Mutating a minibinder against the putative regulatory protein Pmob_0099

The target, Pmob_0099 from Petrotogaceae or possibly one domain of it: MYGLINIGFGNIVVGDRVIAIVSPTSQPLKRLKEIAEQQGKLLEVNHGRKTRAFIITDSGHVIASAIQPETITNRFLQNYYDIEKVLDKIRKEVL

The starting binder, 87 residues long: MKLSPYAREVIKDLLEDAREVAKKAEEGEPIEDYYVSVKIPSGYYRLKGEESGGKSKITVFNVPEGSDSDDPLKTIEELLEEVEKEQ

Predicted structure:
């Protein structure tokens, strides 16, 4: 469970819907952006700043963010670790 | 977790690109700012271009295990095999 992820400028994604987070240099991204744009699923939340990451969801959305891809990934993983710690404590204290 | 047909194709394409980048890095080619993370049934993997000792390489990190892969190219190939089996 990955919770909710801040991707800049008050925008939130559901972490469990994210399948990949990539730098702009990834070669497959060109085609993925074209397909998403044709389907109305290319979202730009960079507010005119340089795009540093693309977030790809299982719904086919491609989201351009001004936040570094490693920073977004670290938020994703921090939620994962925090949730797992809480669940593990609950299991041990109840069981 | 099961990969949808869409997710499987996206992750496959991203991992195939990462494999090529890793091969070129082993041949001594520099890596430009490269970062890919993917979520697949076996875990969450972070593939990152890094420089060490004047050479570029791809590092692969498996979040559930908390450690870097000893052999990034072999690991990428194993991930591709996993993704292809999820048909």

The site centers on a target strand running from Ile19 to Val22, which pairs with the binder's first strand. The binder's first helix covers a nonpolar patch formed by target Ile19, Val22, Pro28, Leu32 and Ile56, while its strands and a loop meet the target helix spanning Pro69 to Tyr81. Below, target residues are labelled as such, and all others belong to the binder.

All structures and outcomes here are computed, not measured in experiments. Each variant is built on and compared with the best design so far, called the template.

The first variant is Tyr6Phe + Ser37Ala. Tyr6, in the helix, lies against target Ile19, Asp58 and Gly60, and Ser37, in the first strand, hydrogen-bonds to target Thr73 and the target Ile21 backbone. Computed binding is essentially unchanged. Phe6 keeps the packing and Ala37 the backbone pairing, so both hydroxyls appear dispensable.

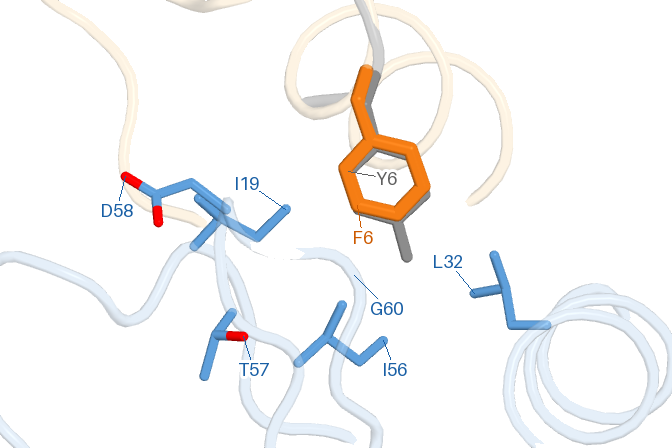
Tyr6Phe beside target Ile19, Asp58 and Gly60, with the old side chain gray, the new one orange and target residues blue. Only one of the repeated predictions is pictured each time, with dashes for its possible hydrogen bonds; the text follows the consensus of the predictions, so the two can differ.

Asp33Gln + Ser37Phe changes the same serine and a loop residue whose backbone bonds to target Thr25. The variant scores level with the template. Gln33 adds a backbone bond to target Ser23, and Phe37 spreads over target Ile21, Thr73, Phe76 and Leu77, so more contact need not improve a design.

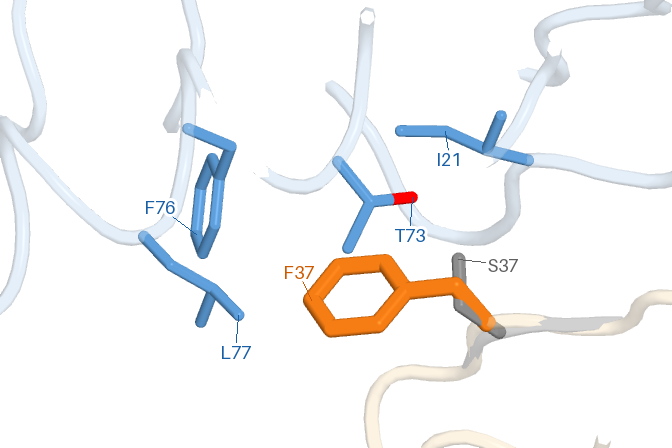
Ser37Phe among target Ile21, Thr73, Phe76 and Leu77.

Next comes Ser37Leu + Lys39Arg + Val63Leu. Lys39, in the first strand, touches target Tyr2 and Phe76 and bonds to the backbone of target Asp16, Val18 and Ile19; the loop residue Val63 meets target Leu77 and Tyr81. This variant is predicted to bind better and becomes the template. Leu37 covers target Ile21 and Thr73. Arg39 keeps the bonds to target Asp16 and Ile19 and shifts its packing to the latter. Leu63 stays on target Leu77, while Pro64 engages target Tyr80 and Tyr81. A better fit along the strand or loop may be responsible, but no mutation can be credited alone.

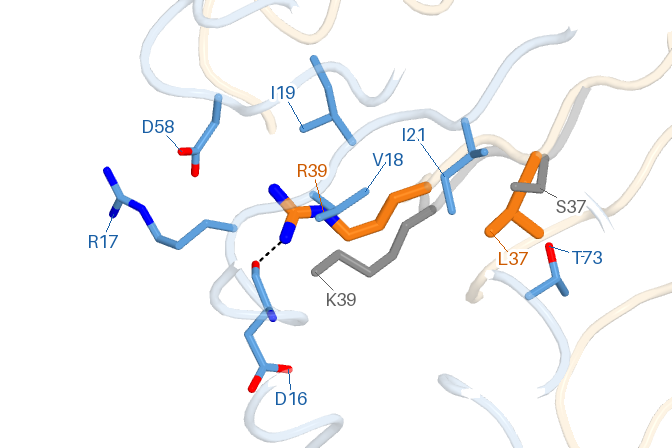
Lys39Arg and Ser37Leu with target Asp16, Ile19, Ile21 and Thr73.

Tyr6Arg + Leu63Lys replaces the ring beside target Ile19 and the leucine on target Leu77 with positive charges. Computed binding goes down. Arg6 bonds to the target Ser59 backbone but lies near target Lys41, and Lys63 and Pro64 lose hold of the target helix. Charge repulsion, lost loop packing or both could account for the decline.

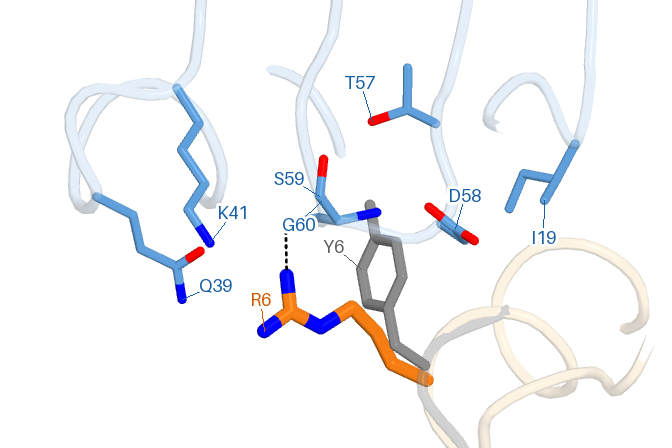
Tyr6Arg with target Ile19, Lys41, Ser59 and Gly60.

In the template, Asp13 rests on target Pro28, the Glu32 backbone bonds to target Thr25, and Glu65 has no lasting partner on the target. Asp13Val + Glu32Asp + Glu65Leu scores about the same. Val13 retains the proline contact, Asp32 only grazes the threonine, and Leu65 stays free, suggesting that position 13 needs no charge.

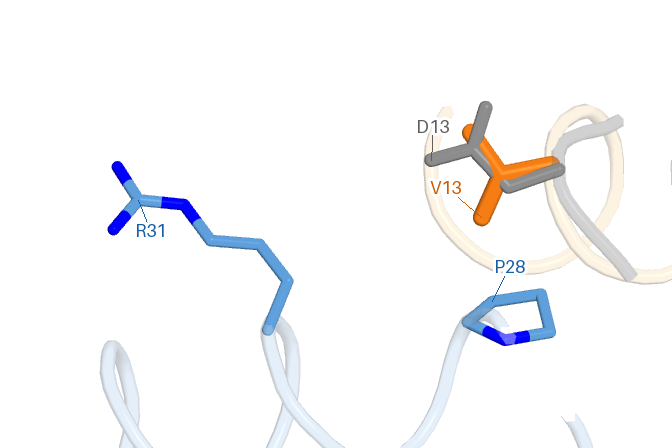
Asp13Val beside target Pro28 and Arg31.

Tyr6Ser + Ala7Gln alters neighboring helix residues that both touch target Ile19. Predicted binding holds steady. Ser6 falls out of contact, while Gln7 lies against target Ile19 and Asp58 and bonds to the latter's backbone. Either glutamine compensates or the ring contributes little.

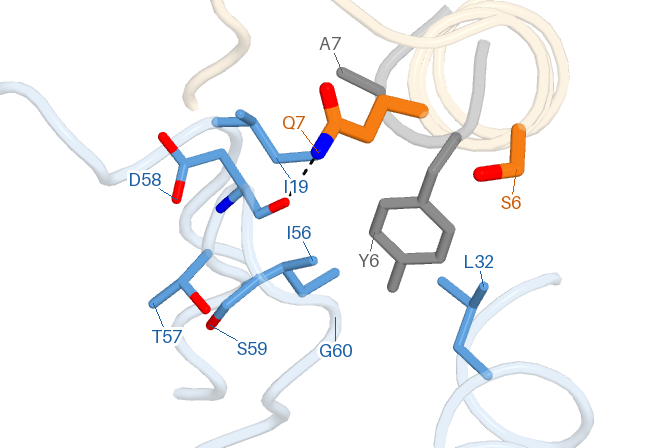
Tyr6Ser and Ala7Gln near target Ile19, Asp58 and Gly60.

Tyr6Leu + Tyr34Trp + Glu65Asp changes that ring again, along with the free Glu65 and a strand residue that skims target Ser23 and Thr25. The score hardly moves. Leu6 and Trp34 make only glancing contacts, and a new hydrogen bond from Asp65 to target Tyr81 brings no evident net benefit.

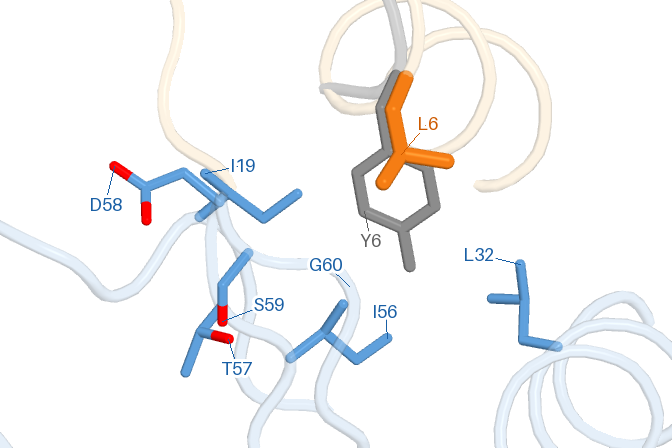
Tyr6Leu with target Ile19, Asp58, Ser59 and Gly60.

Ile11Trp + Val38Phe enlarges a helix residue that just reaches target Ile19 and a strand residue that brushes target Ile19 and Ala20. The variant is inferior by the score. Trp11 packs against target Ile19 and bonds to its backbone, and Phe38 meets target Ala20, but Asp17 loses its bond to the target Gln27 backbone. The added bulk may disturb how the helix sits.

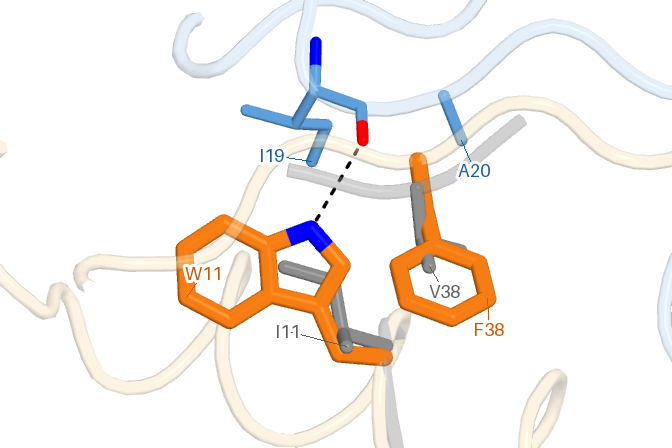
Val38Phe and Ile11Trp beside target Ile19 and Ala20.

Tyr6Asn + Glu32Ser shortens the residues that meet target Ile19 and Thr25, respectively. Computed binding stays much the same. Asn6 makes no stable contact and Ser32 very little, strengthening the inference that the ring at position 6 is optional.

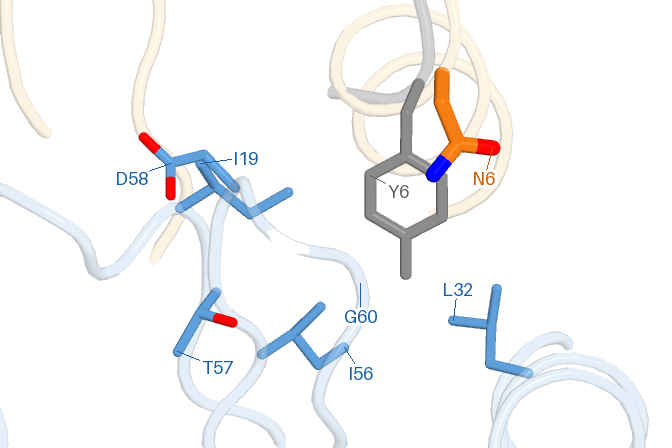
Tyr6Asn near target Ile19, Asp58 and Gly60.

Leu14, in the helix, covers target Val22 and Pro28; Val36, in the strand, shares target Val22; and Leu63 touches target Leu77. With Leu14Ala + Val36Ala + Leu63Ile, the design is predicted to bind worse. Ile63 preserves its contact, but the alanines lose nearly all of theirs, and the Asp33 backbone bonds disappear. Uncovering the nonpolar patch is the likely cost.

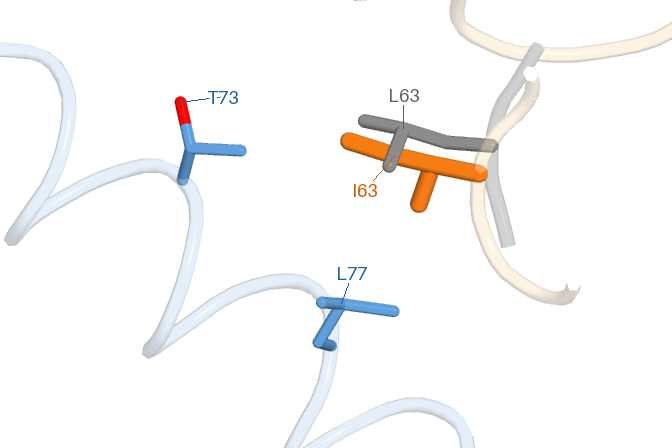
Leu63Ile beside target Thr73 and Leu77.

Asp13Leu + Tyr35Arg + Pro64Lys spans the site. Asp13 touches target Pro28, Tyr35 in the strand lies on target Pro69 and Glu70 and bonds to target Thr73, and Pro64 meets target Tyr80 and Tyr81. The variant scores below the template. Leu13 keeps its contact, but the bonds to target Thr73 and Tyr81 are gone. Arg35 forms a salt bridge with target Glu70 as Arg46 loses its own, so the new charge may merely displace an existing partner.

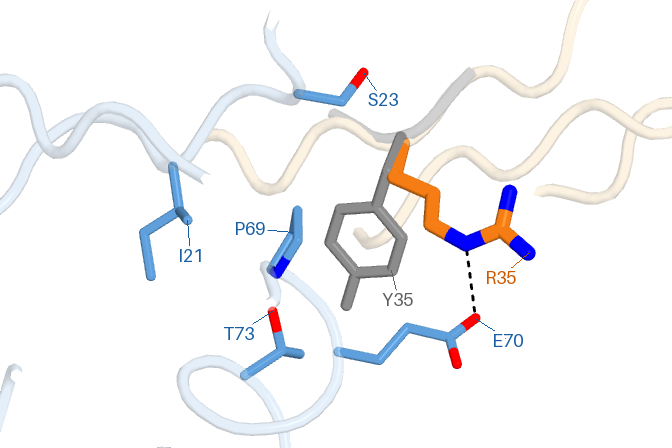
Tyr35Arg with target Ser23, Pro69, Glu70 and Thr73.

Val10Phe + Leu14Ala enlarges the valine on target Ile19, Leu32 and Ile56 and trims the leucine on target Val22 and Pro28. Computed binding goes down sharply. Phe10 reaches the leucine's former partners but leaves target Ile19, and Asp17 releases target Gln27. A large ring apparently cannot stand in for aliphatic side chains on successive helical turns.

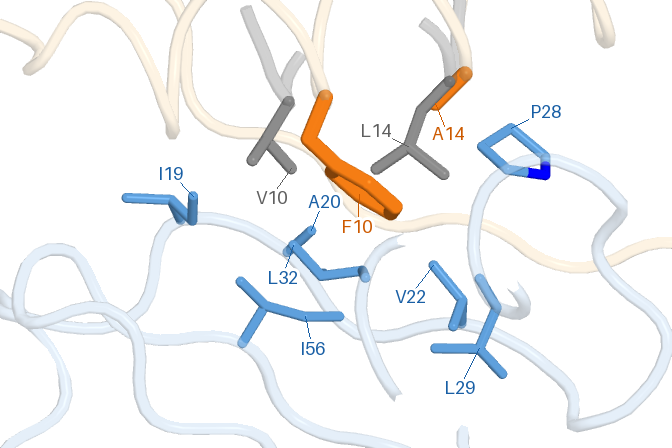
Val10Phe and Leu14Ala among target Ile19, Val22, Pro28, Leu32 and Ile56.

Leu37Ile + Arg39Ala + Arg46Lys involves the packing on target Ile21 and Thr73, the bond to the target Asp16 backbone, and the salt bridge to target Glu70, in that order. It is predicted to bind worse. Ile37 and Lys46 preserve their roles, whereas Ala39 cannot reach target Asp16, making the loss of Arg39 the leading suspect.

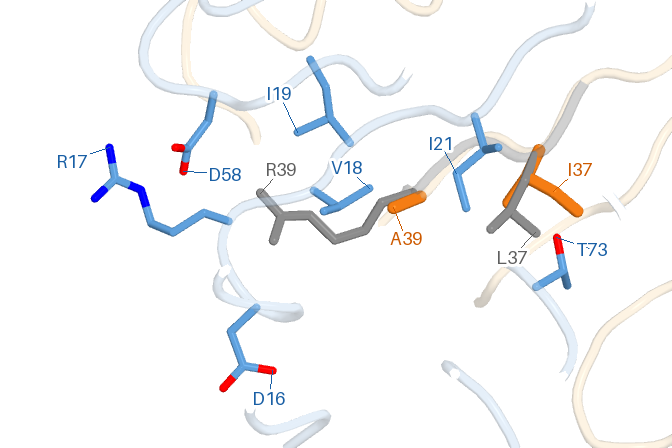
Leu37Ile and Arg39Ala with target Asp16, Ile19, Ile21 and Thr73.

Asp17Pro + Leu37Phe + Arg39Leu revisits those first-strand positions and changes a helix residue that touches target Gln27 and Pro28. This variant scores far below the template. Despite broad packing by Phe37, the bonds to target Gln27 and Asp16 vanish and Pro64 disengages. Phe37 was tolerated earlier, so the likelier causes are the missing arginine and the proline, which tends to distort helices.

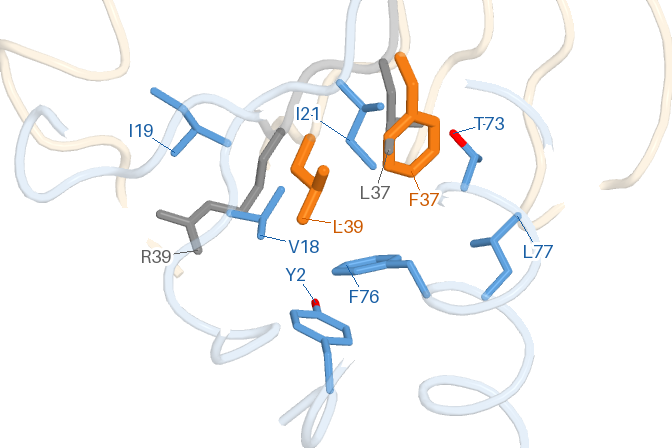
Leu37Phe and Arg39Leu with target Tyr2, Ile19, Ile21, Phe76 and Leu77.

Asp13Glu + Asp17Gly + Arg39Leu lengthens the residue on target Pro28 and replaces the side chains bonded to target Gln27 and Asp16. Predicted binding falls. Glu13 gains a salt bridge to target Arg31 and Leu39 lies against target Tyr2 and Phe76, but Gly17 scarcely reaches the target. The gains seem insufficient to replace hydrogen bonds to the target backbone, and glycine may also loosen the helix.

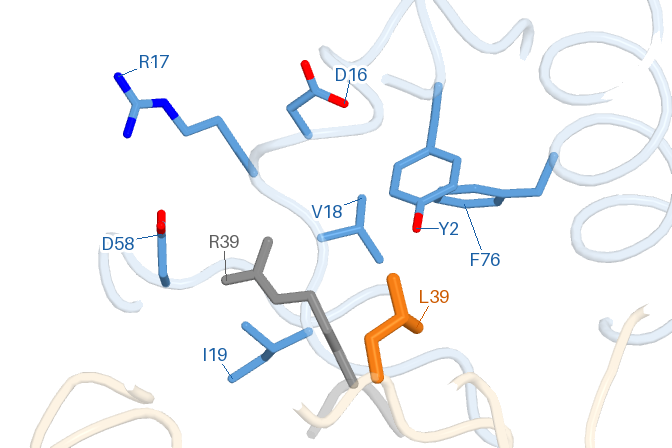
Arg39Leu near target Tyr2, Asp16, Ile19 and Phe76.

Ala7Ser + Tyr44Met changes the alanine on target Ile19 and a second-strand tyrosine that touches target Tyr2 and Phe76 and bonds to the backbone of target Gly15 and Val18. The variant is superior by the score and becomes the template. Ser7 stays on target Ile19, and Met44 retains only target Tyr2. Arg39, however, now reaches target Tyr2 and bonds to the target Val18 backbone. The flexible methionine may make room for the arginine, although its effect is not separated from that of Ser7.

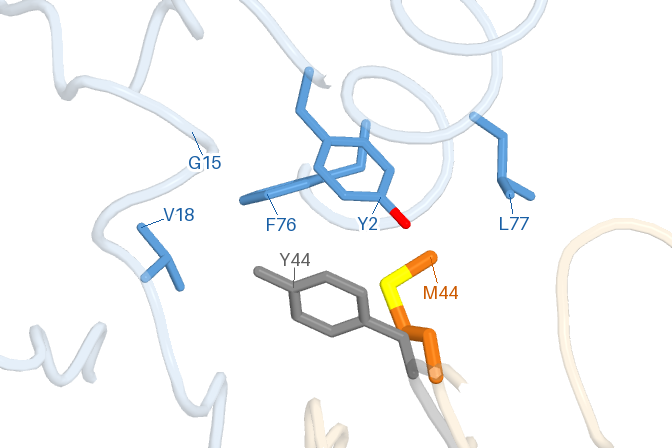
Tyr44Met with target Tyr2, Gly15, Val18 and Phe76.

Tyr34Leu + Glu84Asp alters the tyrosine skimming target Ser23 and Thr25 and a second-helix residue outside the interface. It ties with the new template. Leu34 settles against target Ser26, while Asp33 loses target Ser23 and Met44 loses target Tyr2, changes that may be minor or may cancel.

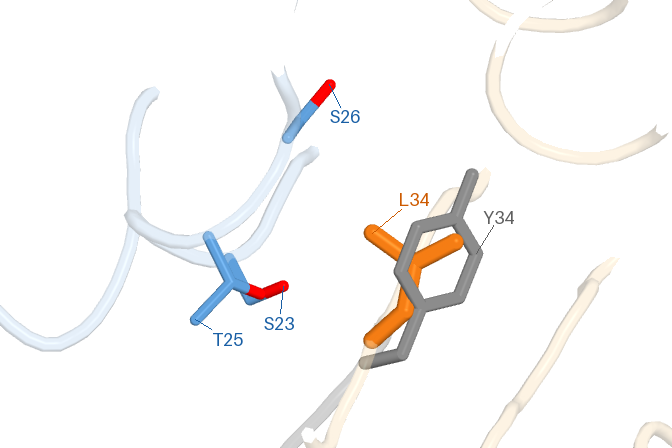
Tyr34Leu beside target Ser23, Thr25 and Ser26.

Tyr6Met + Tyr35Trp + Val36Leu replaces residues now resting on target Gly60, on target Pro69 and Glu70, and on target Val22. Computed binding is about equal. Each replacement keeps those contacts, and Trp35 still bonds to target Thr73, although Arg46 and Lys48 lose their salt bridges to target Glu70. Preserving side-chain character seems to matter more here than those bridges.

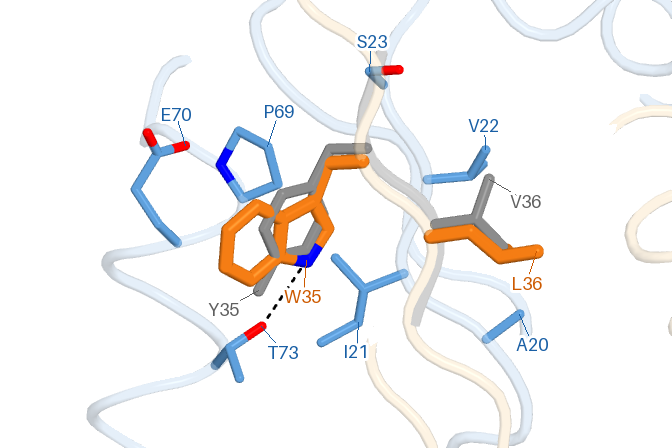
Tyr35Trp and Val36Leu with target Val22, Pro69, Glu70 and Thr73.

Ile11Val + Tyr34Lys + Arg39Ala changes residues lightly touching target Ile19 and Thr25, together with the arginine bonded to target Asp16 and Val18. The design scores below the template. Val11 and Lys34 remain marginal, while Ala39 keeps the strand pairing but loses the side-chain bonds. This again implicates Arg39, though Asp17 and Asp33 also lose hydrogen bonds.

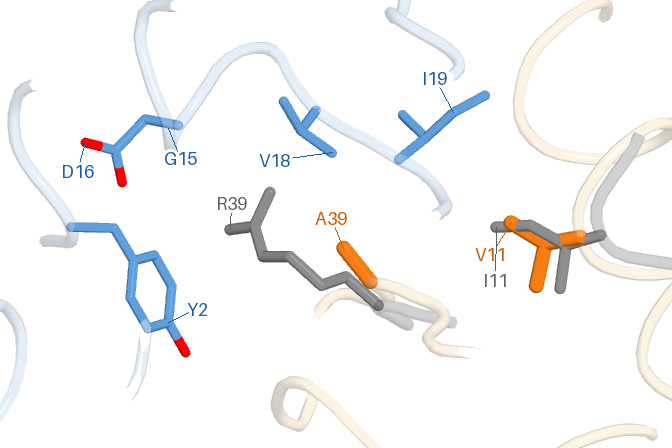
Arg39Ala and Ile11Val near target Tyr2, Asp16, Val18 and Ile19.

The best design overall carries Ala7Ser + Ser37Leu + Lys39Arg + Tyr44Met + Val63Leu. It is predicted to bind better than the starting binder, and its interface is modelled with confidence.

Its sequence: MKLSPYSREVIKDLLEDAREVAKKAEEGEPIEDYYVLVRIPSGMYRLKGEESGGKSKITVFNLPEGSDSDDPLKTIEELLEEVEKEQ

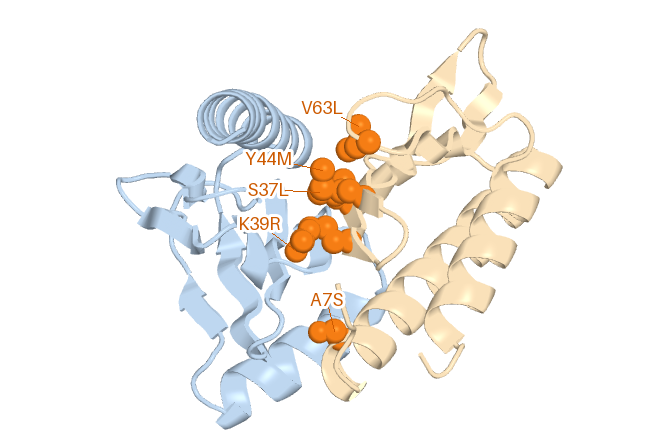
The final complex, with the target pale blue, the binder pale orange and side chains that differ from the start as orange spheres.

The predictions favor a binder that pairs its strand, through positions 35, 37 and 39, with target Ser23, Ile21 and Ile19, and covers the adjacent nonpolar patch with medium-sized aliphatic side chains at 10, 14 and 36. They also favor side chains that hydrogen-bond to the target backbone: every variant that replaces Asp17 or Arg39 scores lower. Position 35 suits an aromatic residue able to bond to target Thr73, and the preferred combination includes Leu37, Met44 and a nonpolar Leu63 and Pro64 against the target helix. Because the mutations come in groups, these individual preferences remain inferences.

Positions 6, 13, 32, 34 and 65 tolerate varied substitutions with little computed gain. The changes to avoid, by these predictions, are large rings at 10, 11 and 38, alanine at 14 and 36, proline or glycine at 17, alanine or leucine at 39, and positive charges at 6, 35, 63 and 64.